# Fitting a nanobody to ribosome hibernation promoting factor

This site on ribosome hibernation promoting factor, from Pseudomonadota, posed a mixed chemical problem. Its helices and loops set tyrosine, leucine and phenylalanine right beside arginine and aspartate, so a nanobody had to cover greasy surface without leaving buried charges unpaired. The structures and outcomes described here all came from computational prediction, and none was measured.

Target sequence: MQIDIQSRHFTLTEALRGYIKRRLGFALGSRDEHIRRVRVRLSDVNGPKGGDDKCCHVQVTLEHLPDIVIKDTEADLYRAIDRAADRADRTLGRRLARQRTRGRSTAMRPQLTTAEIL

Starting nanobody: QVQLQESGGGLVQAGGSLRLSCAASGSISSINLMGWYRQAPGKEREFVAAITSYGRPDYADSVKGRFTISRDNAKNTVYLQMNSLKPEDTAVYYCAVPLSGRTIKEYWGQGTQVTVSS

Numbering runs sequentially along each chain and follows no antibody scheme. Each mutant was built on and compared with the reference, meaning the best design up to that point.

## 1. Tyr54 to Lys, Arg102 to Phe

In the nanobody's CDR2, Tyr54 lay against target Arg79 and hydrogen-bonded to Asp82. Arg102, in CDR3, only grazed target His9, Phe10 and Asp44. The mutant was far inferior by the score, and no reliable pose emerged. Lysine probably suited the neighborhood of Arg79 poorly, although the two swaps could not be separated.

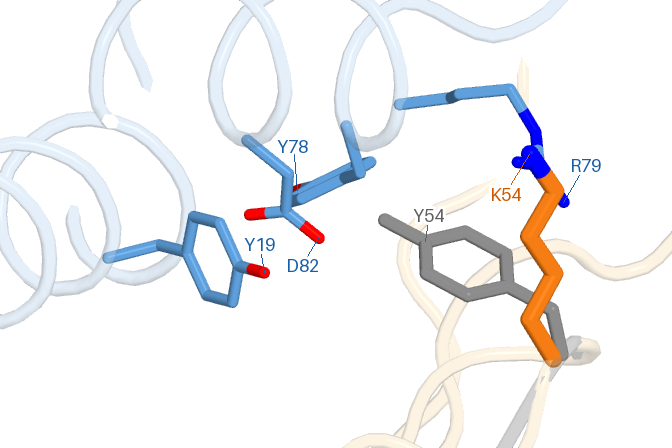
Tyr54 to Lys, overlaid on the reference pose, with the old side chain gray, the new one orange, and target Tyr19, Tyr78, Arg79 and Asp82 blue. Only one of the repeated predictions is pictured each time, with dashes for its possible hydrogen bonds; the text follows the consensus of the predictions, so the two can differ.

## 2. Ile31 to Asn, Ser100 to Val

Ile31 in CDR1 had no lasting contact, while Ser100 in CDR3 touched target Leu77. This pair was superior by the score and became the reference.

Asn31 rested on target Asp76, a contact that binder Asn32 gave up, and Val100 met target Phe10, Leu77 and Tyr78. CDR2 also gained hydrogen bonds to target Asp76 and the Tyr78 backbone. Valine plausibly covered the hydrophobic patch better than serine, but either swap could have contributed.

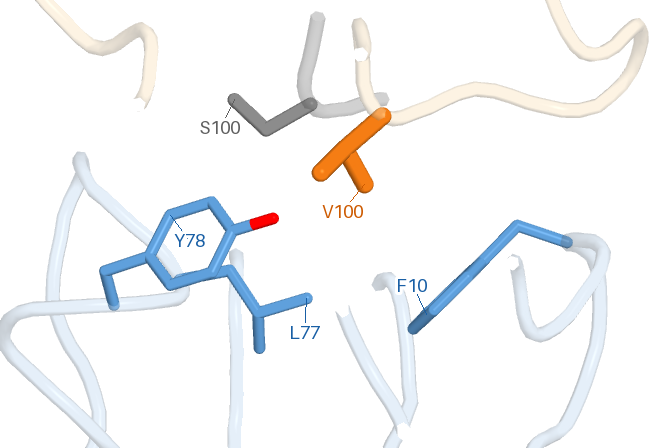
Ser100 to Val, with target Phe10, Leu77 and Tyr78.

## 3. Ser53 to Glu, Asp58 to Tyr

Both CDR2 residues had polar partners: Ser53 hydrogen-bonded to target Asp76, and Asp58 formed a salt bridge with target Arg22. By the score, the result was far inferior, and the nanobody could not be placed with confidence. Putting an acid beside Asp76 and taking one away from Arg22 were both likely costs.

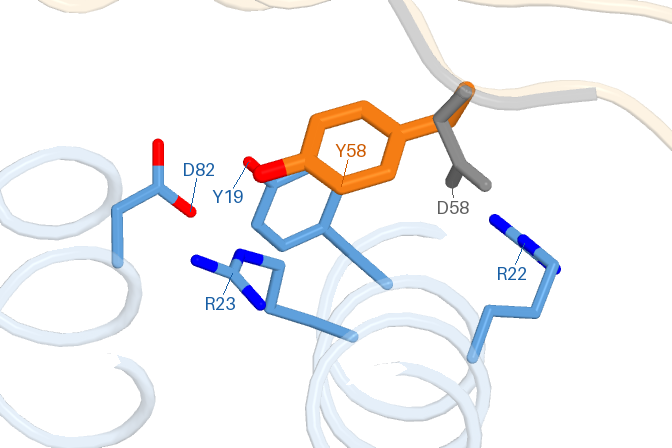
Asp58 to Tyr, overlaid on the reference pose, with target Tyr19, Arg22, Arg23 and Asp82.

## 4. Tyr54 to Glu, Pro98 to Leu

Tyr54 now touched target Asp76 and Arg79, with hydrogen bonds to Asp82 and the backbone of Tyr78 and Arg79. Pro98 in CDR3 sat on target Ala15. The mutant proved far inferior by the score.

Glu54 made a salt bridge with target Arg79 but approached the like-charged Asp76, while Leu98 reached target Thr13, Ala15 and Leu16. The new ion pair apparently could not replace the tyrosine's ring and hydrogen bonds, though leucine may have shared the blame.

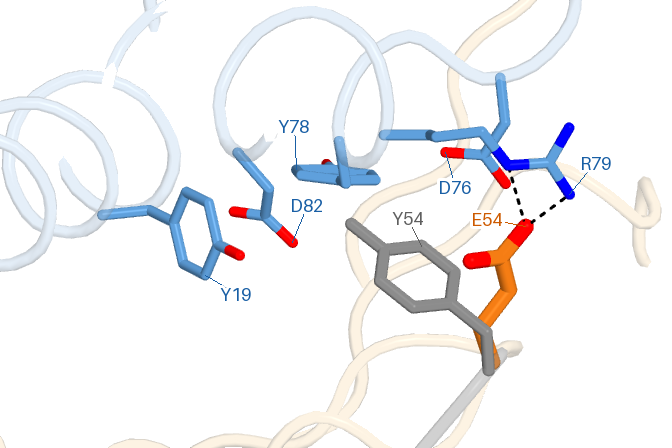
Tyr54 to Glu, with target Asp76, Tyr78, Arg79 and Asp82.

## 5. Ser53 to Lys, Arg56 to Ser

Ser53 bonded to target Asp76. Nearby in CDR2, Arg56 formed a salt bridge with target Asp82 and leaned on Arg23 despite their shared charge. The score put this mutant far below the reference, and its pose was uncertain. Lysine may have been too long for the serine's place, and Ser56 could not supply the salt bridge.

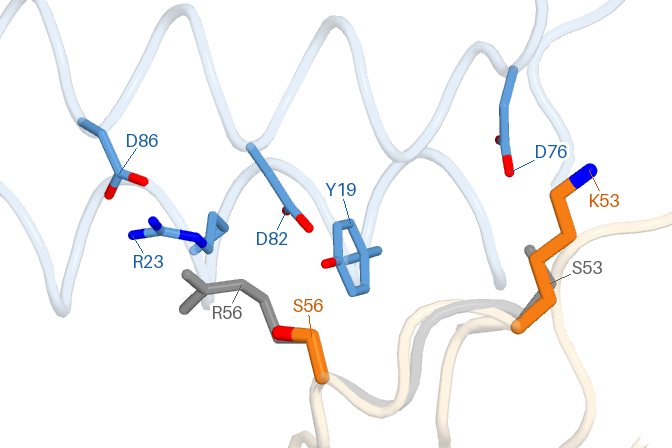
Arg56 to Ser and Ser53 to Lys, overlaid on the reference pose, with target Arg23, Asp76 and Asp82.

## 6. Asn31 to Ile, Gly101 to Asp

Asn31 touched target Asp76, and Gly101 in CDR3 made a main-chain hydrogen bond with target Thr11. Swapping them gave a design inferior by the score.

Ile31 made no stable contact, and binder Asn32 returned to target Asp76. Asp101 merely brushed target Lys54, and the backbone of binder Arg102 lost its own bond to target Thr11. A side chain at 101 may have disturbed a loop shape that glycine allowed.

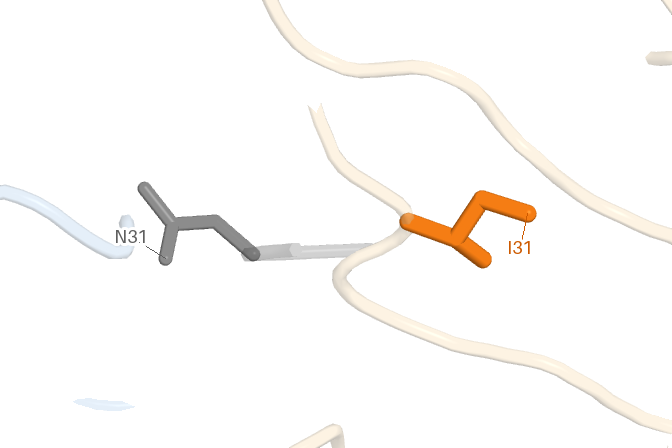
Asn31 to Ile, with the old binder overlaid on the new pose and no target residue near enough to draw.

## 7. Thr52 to Met, Val100 to Phe

Thr52 in CDR2 lay against target Tyr19, and Val100 against target Phe10, Leu77 and Tyr78. Enlarging both was far inferior by the score and left no trustworthy pose. Crowding at either position was a reasonable guess.

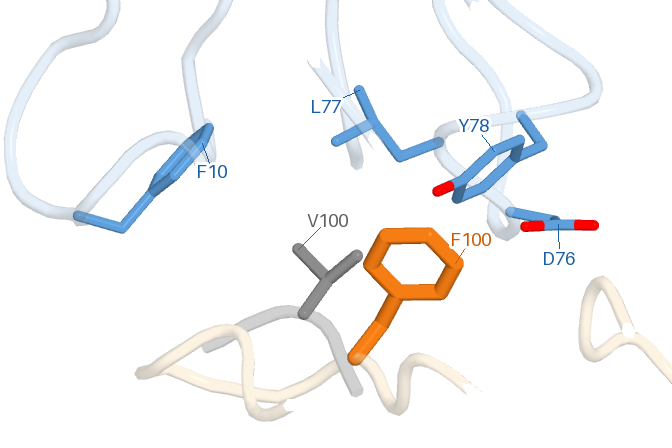
Val100 to Phe, with target Phe10, Asp76, Leu77 and Tyr78.

## 8. Arg56 to Tyr, Asp58 to Phe

Aromatic rings replaced the binder's charged partners for target Asp82 and Arg22. This mutant was inferior by a wide margin on the score, with no convincing placement. Rings can stack on arginine, but here they seemed a poor exchange for salt bridges.

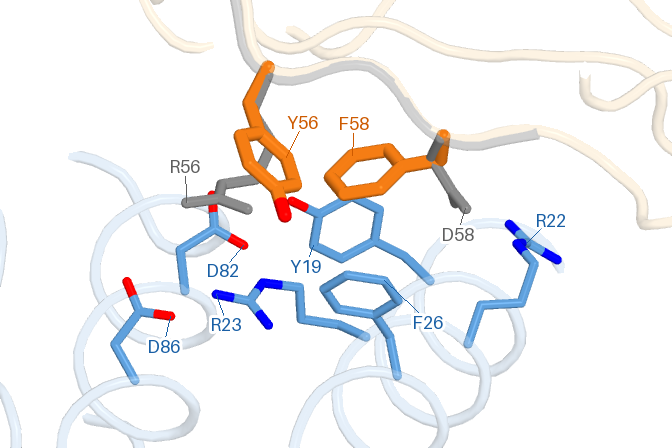
Arg56 to Tyr and Asp58 to Phe, overlaid on the reference pose, with target Arg22, Arg23, Phe26 and Asp82.

## 9. Asn31 to Leu, Leu33 to Phe

Within CDR1, Asn31 contacted target Asp76, and Leu33 nestled against target Tyr19 and Tyr78. The pair came out inferior by the score.

Leu31 found no steady partner, Phe33 touched the same tyrosines, and binder Arg102 lost its backbone bond to target Thr11. The ring added bulk without reaching anything new, but the contacts did not establish which swap mattered.

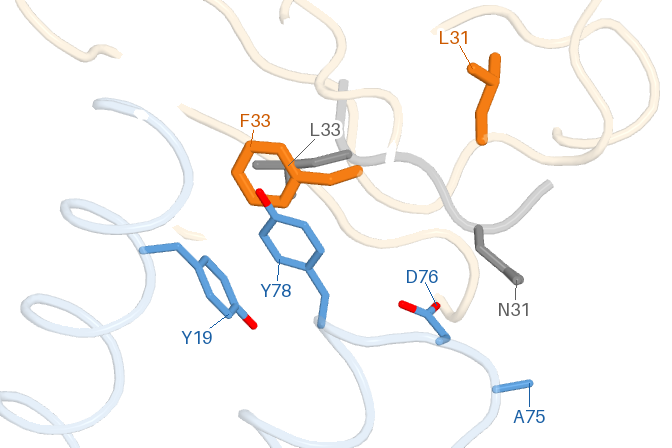
Leu33 to Phe and Asn31 to Leu, with target Tyr19, Ala75, Asp76 and Tyr78.

## 10. Leu33 to Phe, Arg56 to Glu

Leu33 lay on the target's tyrosines, while Arg56 paired with target Asp82 beside Arg23. By the score this mutant was far inferior, and its pose was unresolved. Since Phe33 had retained a pose in mutant 9, suspicion fell on the charge reversal, which might have suited target Arg23 but would have repelled Asp82.

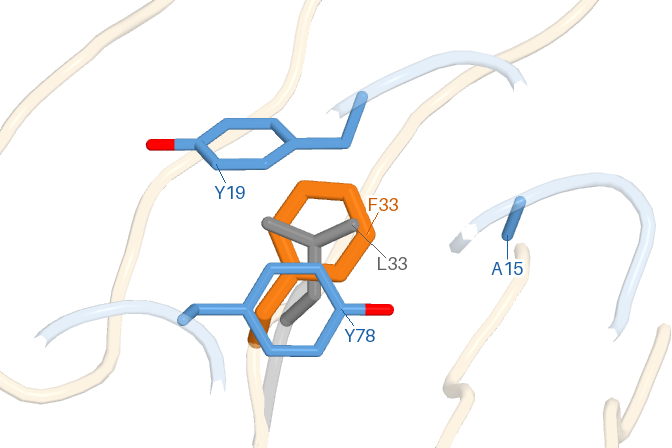
Leu33 to Phe, with target Ala15, Tyr19 and Tyr78.

## 11. Asn31 to Arg, Gly101 to Arg

Arginines replaced Asn31, which touched target Asp76, and Gly101, which bonded to the backbone of target Thr11. The reference remained superior by the score.

Arg31 lay along target Ala75 and Asp76 without forming a salt bridge. The Arg101 backbone bonded to target Lys54, and the loop's bonds to Thr11 disappeared, again suggesting that replacing glycine had rearranged CDR3.

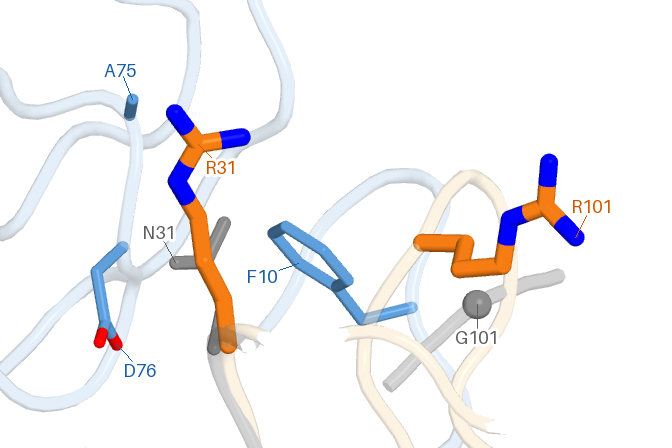
Asn31 to Arg and Gly101 to Arg, with target Phe10, Ala75 and Asp76.

## 12. Tyr54 to Leu, Glu106 to Asp

Tyr54 hydrogen-bonded to target Tyr78, Arg79 and Asp82, while Glu106 in CDR3 rested on target Thr13. The mutant was inferior by the score.

Leu54 still touched target Arg79 but made none of those bonds. Asp106 bonded to target Thr13 and the backbone of Glu14 and Ala15, close to Glu14's negative charge. That repulsion or the missing tyrosine probably outweighed the gains.

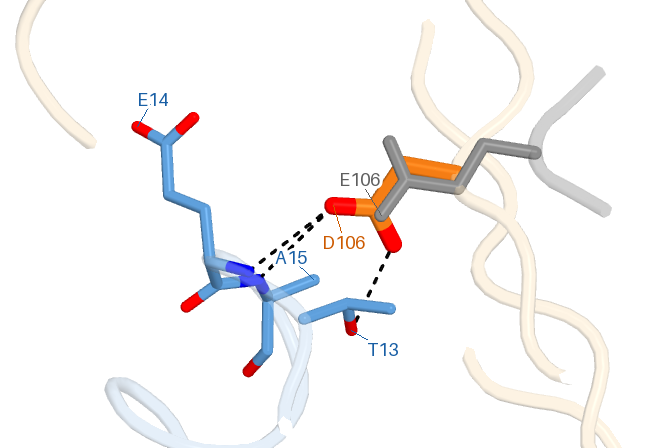
Glu106 to Asp, with target Thr13, Glu14 and Ala15.

## 13. Arg56 to Pro, Pro98 to Gly

Arg56 supplied the salt bridge to target Asp82, and Pro98 covered target Ala15. Their replacement was far inferior by the score.

Pro56 lost steady contact, and Gly98 only skimmed target Tyr78. Binder Ser53 lost its bond to target Asp76, and Tyr54 its bonds to the target backbone. Proline may have distorted CDR2, a cost that new CDR3 contacts with target Ala15, Leu16 and Pro48 apparently failed to offset.

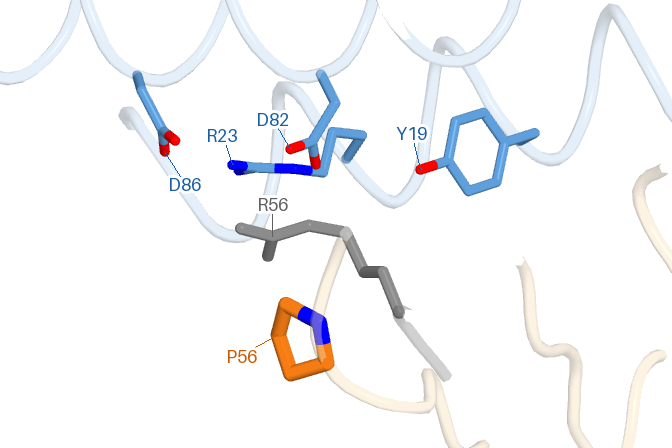
Arg56 to Pro, with target Tyr19, Arg23, Asp82 and Asp86.

## 14. Asn31 to Ile, Val100 to Phe

Asn31 sat on target Asp76, and Val100 on target Phe10, Leu77 and Tyr78. The score rated this combination inferior.

Ile31 disengaged, and binder Arg102 let go of target Thr11. Phe100 kept target Leu77 and Tyr78 but traded Phe10 for Leu16. The ring could therefore be accommodated, perhaps less comfortably than valine, which hinted that Met52 had contributed to the larger loss in mutant 7.

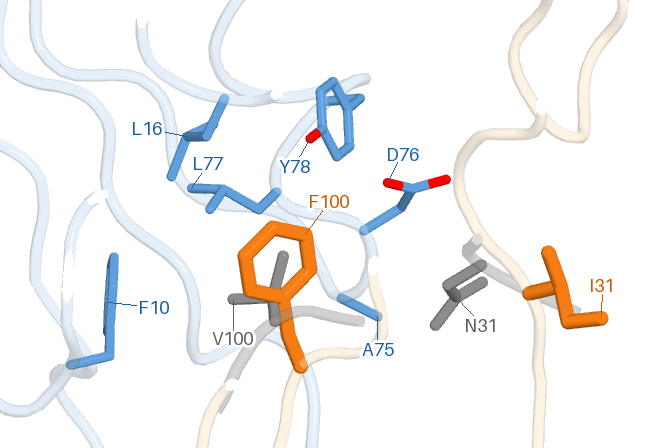
Val100 to Phe and Asn31 to Ile, with target Phe10, Leu16, Asp76, Leu77 and Tyr78.

## 15. Leu33 to Ile, Gly101 to Val

Leu33 touched target Tyr19 and Tyr78, and Gly101 bonded to the main chain of target Thr11. These beta-branched replacements were inferior by the score.

Ile33 kept both tyrosines, whereas Val101 scarcely reached target Asp44 and Lys54, and the bonds to Thr11 were lost. Every replacement of Gly101 had accompanied a decline, consistent with a need for backbone freedom, though none was tested alone.

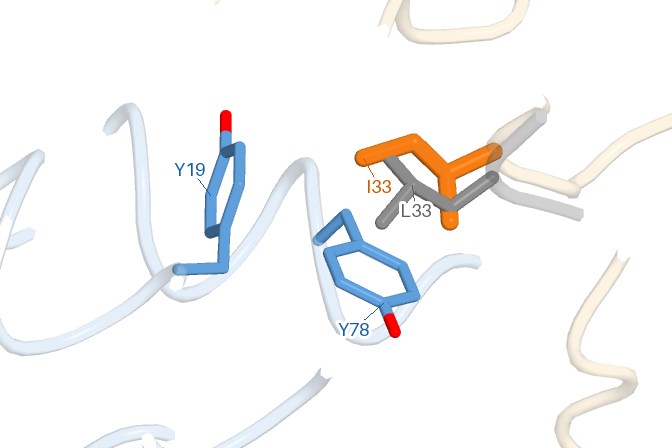
Leu33 to Ile, with target Tyr19 and Tyr78.

## 16. Tyr54 to Thr, Asp58 to Ser

Small alcohols replaced Tyr54, which engaged the target around Arg79 and Asp82, and Asp58, the partner of target Arg22. The outcome was far inferior by the score, with no dependable pose. Threonine presumably lacked the tyrosine's reach, and serine the aspartate's charge.

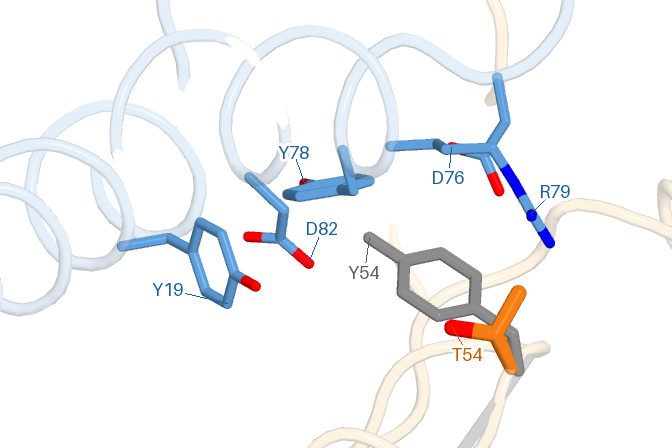
Tyr54 to Thr, overlaid on the reference pose, with target Asp76, Tyr78, Arg79 and Asp82.

## 17. Leu99 to Asp, Thr103 to Val

Neither CDR3 residue made a persistent contact with the target. The mutant was superior by the score, and both swaps were carried forward.

Asp99 and Val103 had no steady partners either. The backbone of binder Pro98 gained a hydrogen bond to target Tyr78, while binder Arg102 and Ile104 lost contact with target Thr11, so the Arg102 bond was evidently dispensable. The contacts did not explain the gain well; an indirect effect on loop shape was possible.

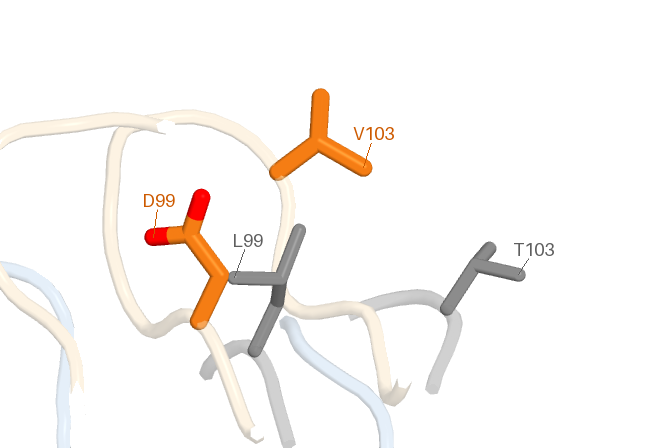
Thr103 to Val and Leu99 to Asp, with the old binder overlaid on the new pose and no target residue near enough to draw.

## 18. Asn31 to Leu, Pro98 to His

In the new reference, Asn31 touched target Asp76 and bonded to the Ala75 backbone. Pro98 sat on target Ala15, its backbone bonded to Tyr78. This mutant was superior by the score and took over as the reference.

Leu31 lay on target Ala75 and Asp76. His98 hydrogen-bonded to target Thr13 and Tyr78 while fitting against Thr13, Ala15 and Leu16, and binder Gly101 gained a backbone bond to target Lys54. Histidine's polar ring plausibly suited this mixed surface, although its effect was not isolated from leucine's.

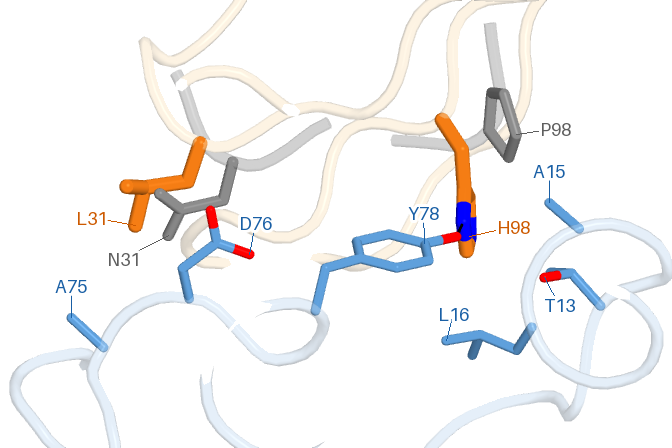
Pro98 to His and Asn31 to Leu, with target Thr13, Ala15, Leu16, Ala75, Asp76 and Tyr78.

## What the target wanted

Mutant 18 was the best design overall, far superior to the start by the score, with a confidently predicted interface. It carried Leu31, His98, Asp99, Val100 and Val103.

Final nanobody: QVQLQESGGGLVQAGGSLRLSCAASGSISSLNLMGWYRQAPGKEREFVAAITSYGRPDYADSVKGRFTISRDNAKNTVYLQMNSLKPEDTAVYYCAVHDVGRVIKEYWGQGTQVTVSS

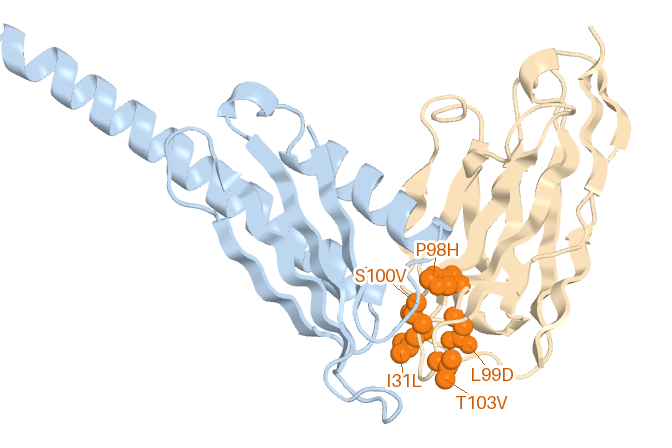
The whole final complex, with the target pale blue, the binder pale orange, and side chains that differ from the start as orange spheres.

Because swaps came in pairs, preferences at single positions remained inferences. In CDR2, the predictions favored small polar Thr52 and Ser53 against target Tyr19 and Asp76, and Tyr54 for packing and hydrogen bonding around target Arg79. They also favored opposite charges, with Arg56 facing target Asp82 and Asp58 facing target Arg22. From the framework, Phe47 touched target Arg22, and Arg45 paired with target Glu14.

Over the target's hydrophobic surface at Tyr19, Leu77 and Tyr78, the predictions favored moderate aliphatic side chains, Leu33 and Val100. Beside these they favored a ring able to hydrogen-bond at binder position 98 and glycine at 101, while position 31 took asparagine or leucine depending on context. The changes to avoid, by these predictions, were phenylalanine at 33 or 100, a side chain at 101 and, above all, any swap that gave up CDR2's tyrosine or its salt bridges.